# Substitutions in a minibinder against ribonuclease VapC

The target was ribonuclease VapC from the Terrabacteria group.

Target sequence: MIVYLESSAAAKLLVEEPESAALVDFLTQLHEDDVVASAVLLETEMRRFAARVSLPQEDVTSLVDGVRLLRMGRKVFHTAGVLPGTDLRSLDALHLATAVLHEADVMVTYDRRLLAAASAVGLPSLSP

Starting binder sequence: FRLYPEEISRHIRRFFNLQGASLRAREAGAPESLQRSLAIQTRRALDELAAAVHQNYEERRRQ

Predicted structure:
């Protein structure tokens, strides 16, 4: 199974938030053959986040080392641009397009707009 | 992981380092015995992380 970890969820692994314990519990339910993946975009987002909250960059390096970073070719950008919904922000659209085109089985996100957009295209999603 | 309690920070760092090693071994086609050993260690690290997080949560409830 390919589990797509979006930036709002990755942030809860970098910084303790109320949802972090449930997210860790969700990870314990994965099989050893399951893969945690995200777009290469995640690395930039997490490094910028770490800068904003004064986290060491090596914390992001550790996190992204444990995530399969999926490539974002031109098809990803085109698909992101034509996804349904007027409220979907560009970075969220890029995450959703990456997840769909790389055939992720589930998206983990805490962003309400992204949850709705994933449902609209038939990608299972959850916020643990 | 500096914005977690120090004990949890150590468990998170260990988990992600092991998960990264396991991912790299799988992608490189390393021997199956090595892949299995890393997967077992990663699972143990994840279970220990979950336990540390839950213990910290229970301790905070008392305050």
């Amino acid at each position: 199974m390919i589990v797509y970890l979006e930036s709002s969820a990755a942030a809860k692994l970098l910084v303790e938030e109320p949802e972090s314990a449930a997210l860790v519990d969700f990870l314990t339910q994965l099989h050893e053959d399951d893969v945690v993946a995200s777009a290469v975009l995640l690395e930039t987002e997490m490094r910028r986040f770490a800068a904003r909250v004064s986290l060491p960059q090596e914390d992001v390096t550790s996190l992204v080392d444990g995530v399969r970073l999926l490539r974002m070719g031109r098809k990803v950008f085109h698909t992101a641009g034509v996804l349904p919904g007027t409220d979907l922000r560009s970075l969220d659209a890029l995450h959703l397009a990456t997840a769909v085109l790389h055939e992720a089985d589930v998206m983990v996100t805490y962003d309400r707009r992204l949850l709705a957009a994933a449902s609209a295209v038939g990608l299972p999603s959850l916020s643990p | 992981f500096r914005l977690y309690p120090e004990e949890i920070s150590r468990h998170i760092r260990r988990f992600f380092n092991l998960q990264g090693a396991s991912l790299r071994a799988r992608e490189a086609g390393a021997p199956e015995s090595l892949q299995r050993s890393l997967a077992i260690q990663t699972r143990r690290a994840l279970d220990e992380l979950a336990a540390a997080v839950h213990q910290n949560y229970e301790e905070r409830r008392r305050q």

Every structure and binding outcome here came from computation, not experimental measurement.

## The N-terminal loop and helix cores

Candidate 1 changed the starting binder from F to Y at position 1, L to I at 3 and F to D at 16. F1 had touched target L14, D59 and S62; L3, target V15 and L55; and F16, target L13, S62 and L63. Predicted binding was severely impaired, and no reliable pose emerged. Putting aspartate against leucines was a plausible cause, though it was not tested alone.

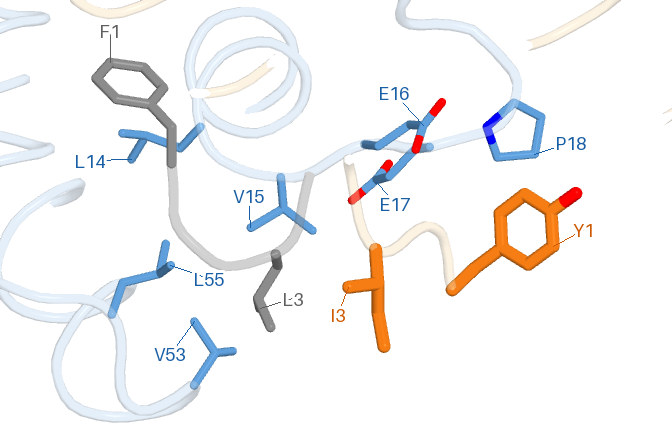
F to Y at 1 and L to I at 3, overlaid on the earlier pose near target L14, V15 and L55, with old side chains gray, new ones orange and target residues blue. Here and below, any dashes link polar atoms that lie close in one sampled model; the discussion ignores those that don't recur across predictions.

Candidate 2 substituted P to Y at position 5, I to W at 12 and A to N at 50. The originals had only grazed the target, at E16, L13 and the V24/D25/T28 patch respectively. Predicted affinity fell sharply, and the binder could not be placed with confidence. The larger side chains may have lacked room.

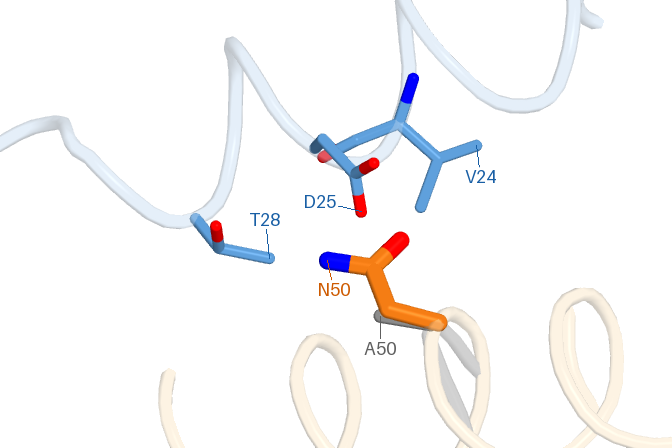
A to N at 50, overlaid on the earlier pose beside target V24, D25 and T28.

Candidate 3 carried L to F at position 3, L to R at 49 and R to E at 60. L3 had contacted target V15 and L55, L49 had met target V24, and R60 had formed a salt bridge with target E16. Modelled engagement faded greatly, leaving no dependable pose. A charge against valine, or repulsion between glutamates, could have contributed.

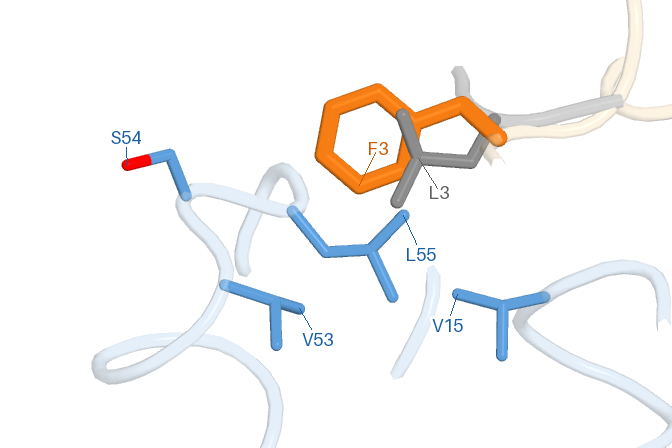
L to F at 3, with target V15, V53, S54 and L55.

Candidate 4 made F to E at position 1, R to E at 43 and L to F at 46. F1 had lain against target L14, D59 and S62, R43 had hydrogen-bonded to the backbone of target T28 and L30, and L46 had touched target L27 and T28. The variant was predicted to bind worse. E1 moved to target V15 and V53, E43 made no lasting contact, and F46 kept only target T28. Glutamate's inability to donate arginine's hydrogen bonds probably mattered.

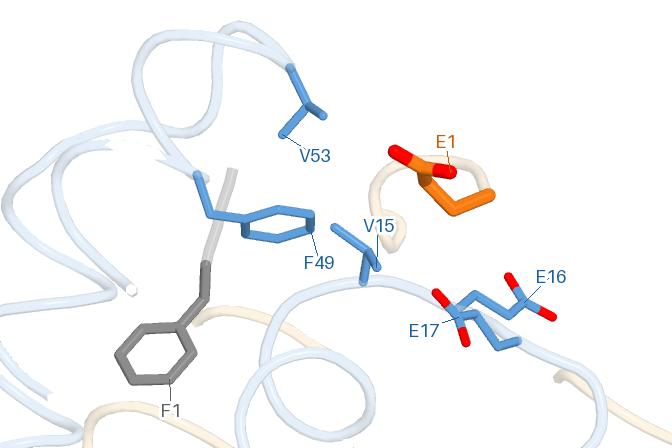
F to E at 1, with the old binder overlaid on the new pose near target V15 and V53.

Candidate 5 combined F to L at position 16, L to F at 46 and N to L at 56. F16 had contacted target L13, S62 and L63, L46 had met target L27 and T28, and N56 had brushed target E16. The model suggested essentially unchanged recognition. L16 lost target L13 and F46 lost target L27, while binder F1 shifted to target V15, E17 and V53. Other hydrophobic residues seemed tolerable at 16 and 46, but the start remained the running best.

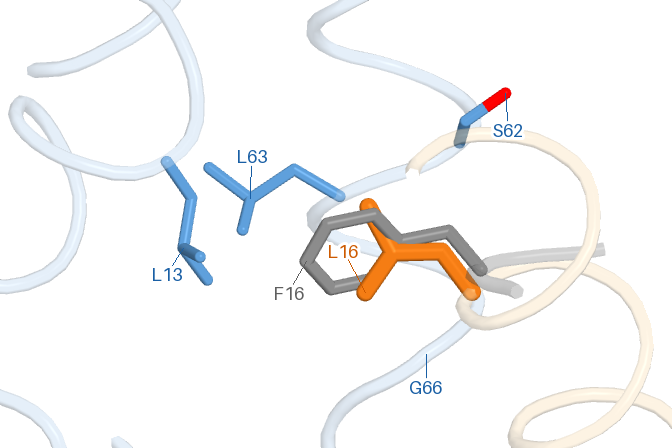
F to L at 16, with target L13, S62, L63 and G66.

## Helix 1 and the polar contacts

Candidate 6 introduced L to M at position 23, E to D at 27 and L to V at 49. L23 had leaned on target R68, E27 had paired with that arginine's charge, and L49 had touched target V24. Predicted binding was greatly improved, and all three substitutions entered the running best. M23 reached target G66 and V67 as well as R68, while D27 and V49 kept their predecessors' partners. Flexible methionine may have fitted this stretch better, although its contribution was not isolated. Binder F1 also shifted as in candidate 5, where the move had accompanied no gain.

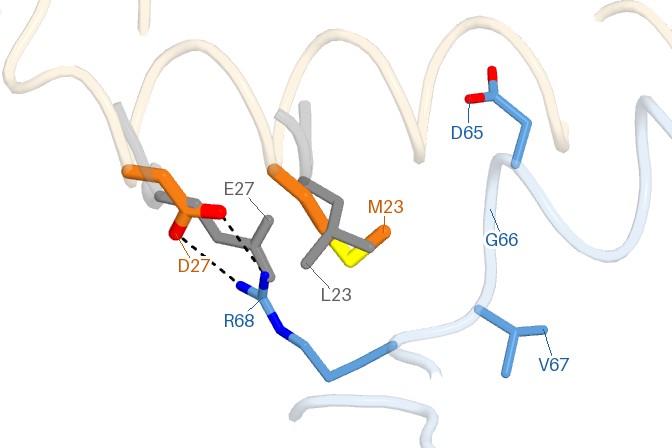
L to M at 23 and E to D at 27, with target D65 through R68.

Candidate 7 made L to D at position 3, R to M at 13 and N to E at 17. In the new running best, L3 had touched target L55, R13 had formed salt bridges with target E58 and D59, and N17 had hydrogen-bonded to target S62. Computed affinity fell. E17 kept that bond, but M13 lost the bridges and D3 only skimmed target E16 and L55. A more negative binder probably suited this acidic surface less well.

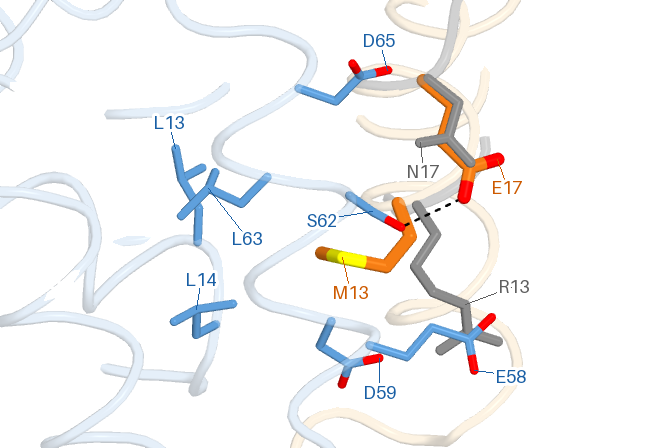
R to M at 13 and N to E at 17, with target E58, D59 and S62.

Candidate 8 substituted Y to K at position 4, R to N at 13 and R to Y at 43. Y4 had covered target L14 through E16, R13 had paired with target E58 and D59, and R43 had bonded to the target backbone at T28 and L30. Engagement was expected to fade markedly. No trustworthy pose resulted, so the loss of both arginines' polar contacts remained a tentative explanation.

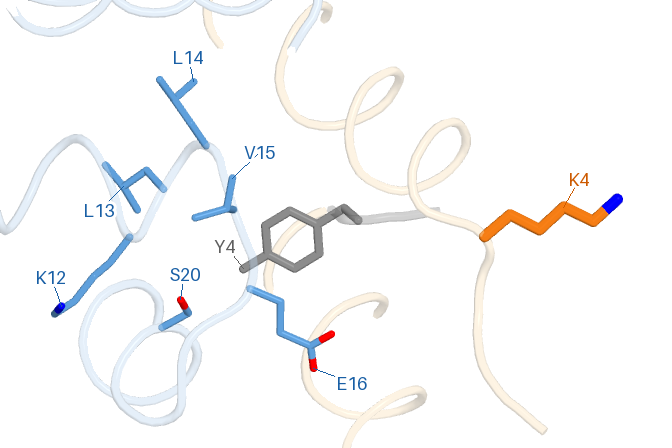
Y to K at 4, overlaid on the earlier pose near target L14, V15 and E16.

Candidate 9 carried N to D at position 17, R to D at 43 and L to V at 46. N17 had bonded to target S62 and R43 to target T28 and L30, while L46 had rested on target L27 and T28. The variant was predicted to bind far worse, and its placement was uncertain. Aspartate presumably made a poor partner for backbone carbonyls, and valine may have been too short.

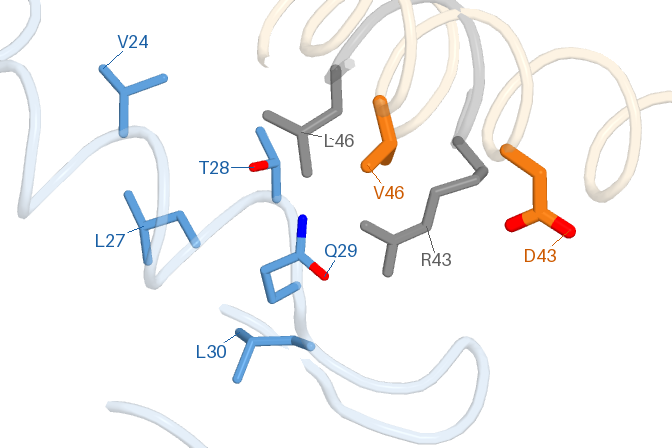
L to V at 46 and R to D at 43, with target L27, T28 and L30.

Candidate 10 changed F to R at position 1, Y to Q at 4 and R to L at 43. F1 had touched target V15, E17 and V53; Y4, target L14 through E16; and R43, target T28 and L30. The model suggested strongly hindered recognition and offered no credible pose. Removing the loop's rings and the arginine's hydrogen bonds may have loosened separate parts of the interface at once.

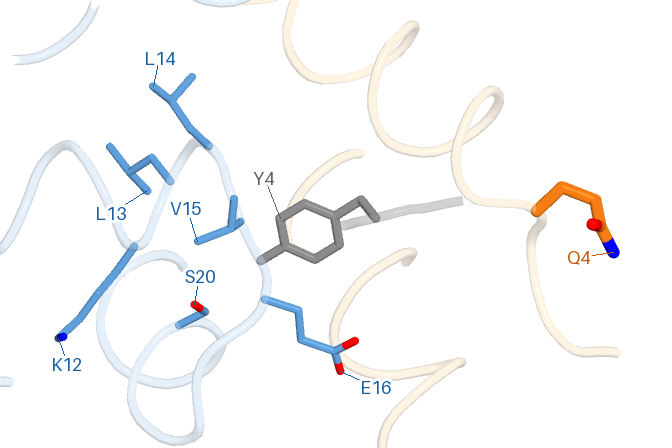
Y to Q at 4, overlaid on the earlier pose beside target L14, V15 and E16.

Candidate 11 combined R to K at position 2, Y to N at 4 and R to N at 24. R2 had shared a backbone hydrogen bond with target E16, Y4 had covered target L14 through E16, and R24 had formed a salt bridge with target D65. Predicted binding was heavily impaired. None of the replacements maintained target contact. Asparagine likely supplied neither tyrosine's surface nor arginine's reach and charge.

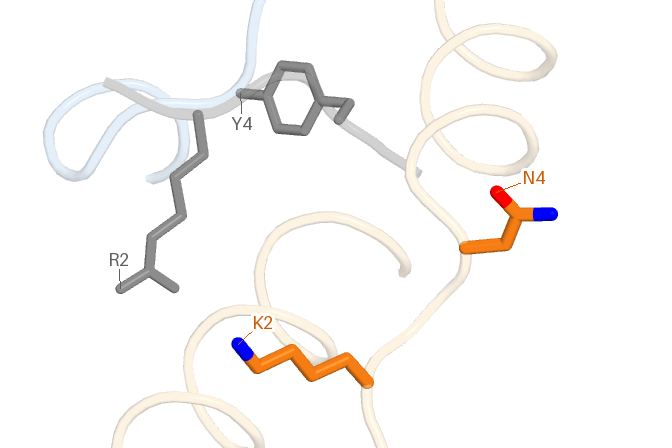
Y to N at 4 and R to K at 2, with the old binder overlaid on the new pose and no target residues drawn.

## The face against target L13 to T28

Candidate 12 made R to K at position 43, D to E at 47 and V to F at 53. R43 had bonded to target T28 and L30, D47 had grazed target T28, and V53 had touched target A21. Modelled affinity dropped steeply. F53 spread over target E16, S20, A21 and V24, but K43 and E47 held no stable contacts. Lysine may have lacked arginine's bonding geometry, or the ring may have displaced helix 2.

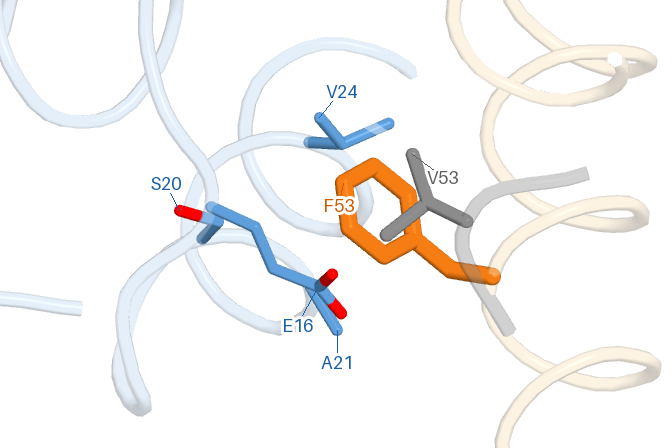
V to F at 53, with target E16, S20, A21 and V24.

Candidate 13 introduced I to F at position 12, V to L at 49 and Y to E at 57. I12 had brushed target L13, V49 had contacted target V24, and Y57 had skimmed target E16. Predicted engagement intensified, and all three substitutions joined the running best. F12 settled against target L13 and V24, the restored L49 retained target V24, and E57 lightly met target P18 and A21. Fuller hydrophobic packing by F12 was a likely, though unisolated, contributor.

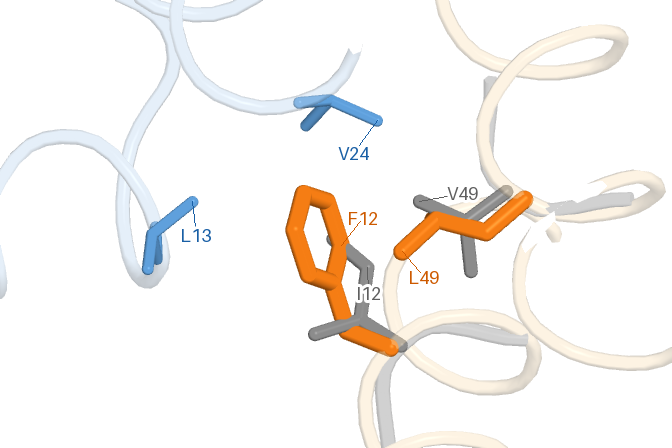
I to F at 12 and V to L at 49, with target L13 and V24.

## Binder position 4 and the surrounding interface

Candidate 14 substituted Y to N at position 4, S to H at 9 and R to N at 26. Y4 had rested on target V15 and E16, whereas S9 had just reached target D59, and R26 target E32 and D33. The variant was computed to bind far worse. N4 and N26 lacked persistent contacts, and H9 only grazed target L14, L55 and D59. Binder F1 also lost its previous partners, suggesting an unsettled loop.

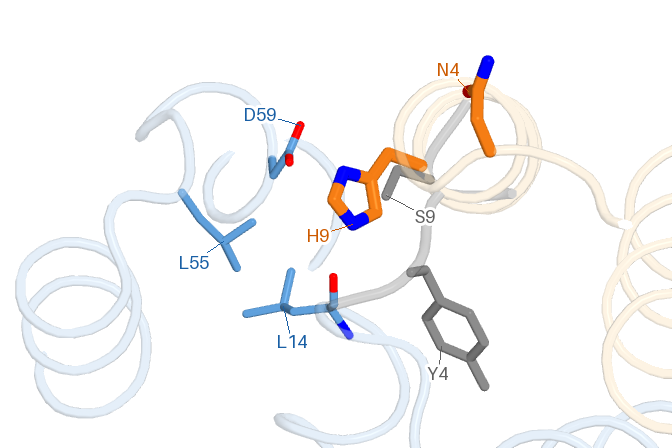
Y to N at 4 and S to H at 9, with the old binder overlaid on the new pose near target L14, L55 and D59.

Candidate 15 carried L to R at position 3, Y to W at 4 and H to R at 54. L3 had touched target L55, Y4 had covered target V15 and E16, and H54 had hydrogen-bonded to target D25. The model suggested little effect on recognition, and the running best stood. R3 bonded to the target backbone at S54, and R54 formed a salt bridge with target D25. W4 bonded to the backbone of target L13 and covered target L14 through E16 and S20, apparently standing in for tyrosine.

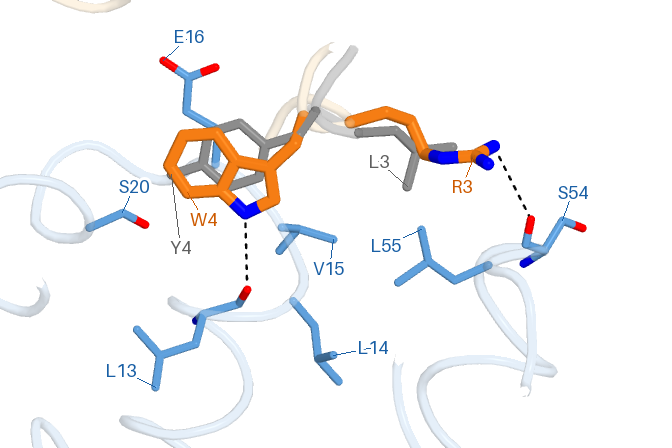
Y to W at 4 and L to R at 3, with target L13 through E16, S20 and S54.

Candidate 16 changed Y to F at position 4, R to L at 13 and L to Y at 46. Y4 had contacted target V15 and E16; R13, target E58, D59 and S62; and L46, target L27 and T28. Expected engagement faded greatly, and the pose shifted. F4 only brushed target E16, L13 lay against target L14, D59 and L63, and Y46 retained target T28. The lost salt bridges were a plausible cause, as was the missing hydroxyl at position 4.

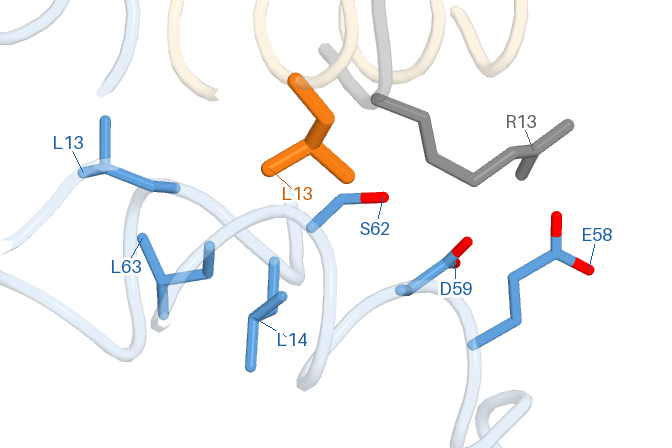
R to L at 13, with target L14, E58, D59 and L63.

Candidate 17 made Y to G at position 4, R to G at 13 and D to L at 27. Y4 had lain on target V15 and E16, R13 had paired with target E58 and D59, and D27 with target R68. Predicted binding was severely impaired, with no convincing pose. The substitutions removed a ring and complementary charges, and glycine may also have destabilized helix 1.

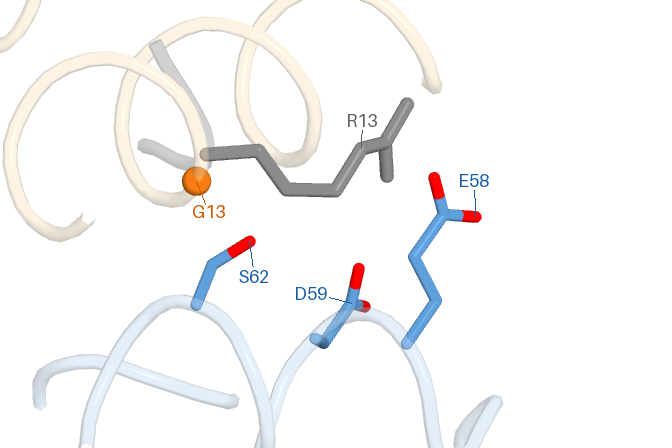
R to G at 13, overlaid on the earlier pose beside target E58, D59 and S62.

## The whole interface

Candidate 13 was the overall best, with a confidently modelled interface and far better predicted binding than the start. Its net substitutions were I to F at position 12, L to M at 23, E to D at 27 and Y to E at 57.

Final binder sequence: FRLYPEEISRHFRRFFNLQGASMRARDAGAPESLQRSLAIQTRRALDELAAAVHQNEEERRRQ

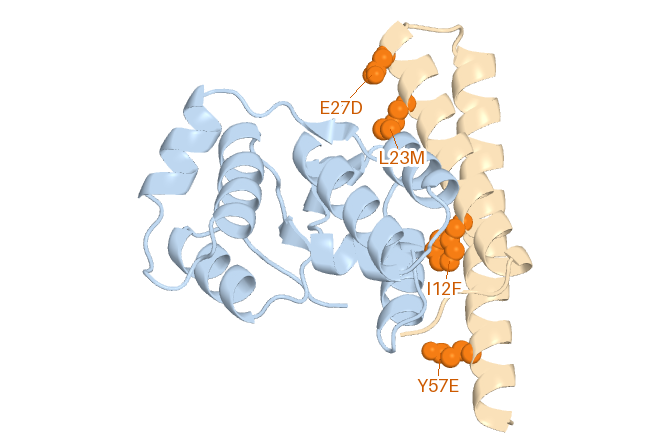
The final complex, with the target pale blue, the binder pale orange and side chains that differ from the start as orange spheres.

Because substitutions came in groups, preferences at single positions remained inferences. The predictions favored a hydrophobic binder face: F12 and F16 around target L13, V24 and L63, M23 along target G66 to R68, and L46 and L49 against target V24 to T28. In the loop, they favored F1 with tyrosine or tryptophan at position 4.

Around that face, they favored binder R13 against target E58 and D59, binder R24 and R60 against target D65 and E16 respectively, an acid at binder position 27 against target R68, and binder R43 for the target backbone at T28 and L30. They argued against charges at binder positions 16 and 49, non-aromatic residues at 4, and replacing R13 or R43, even with lysine at 43.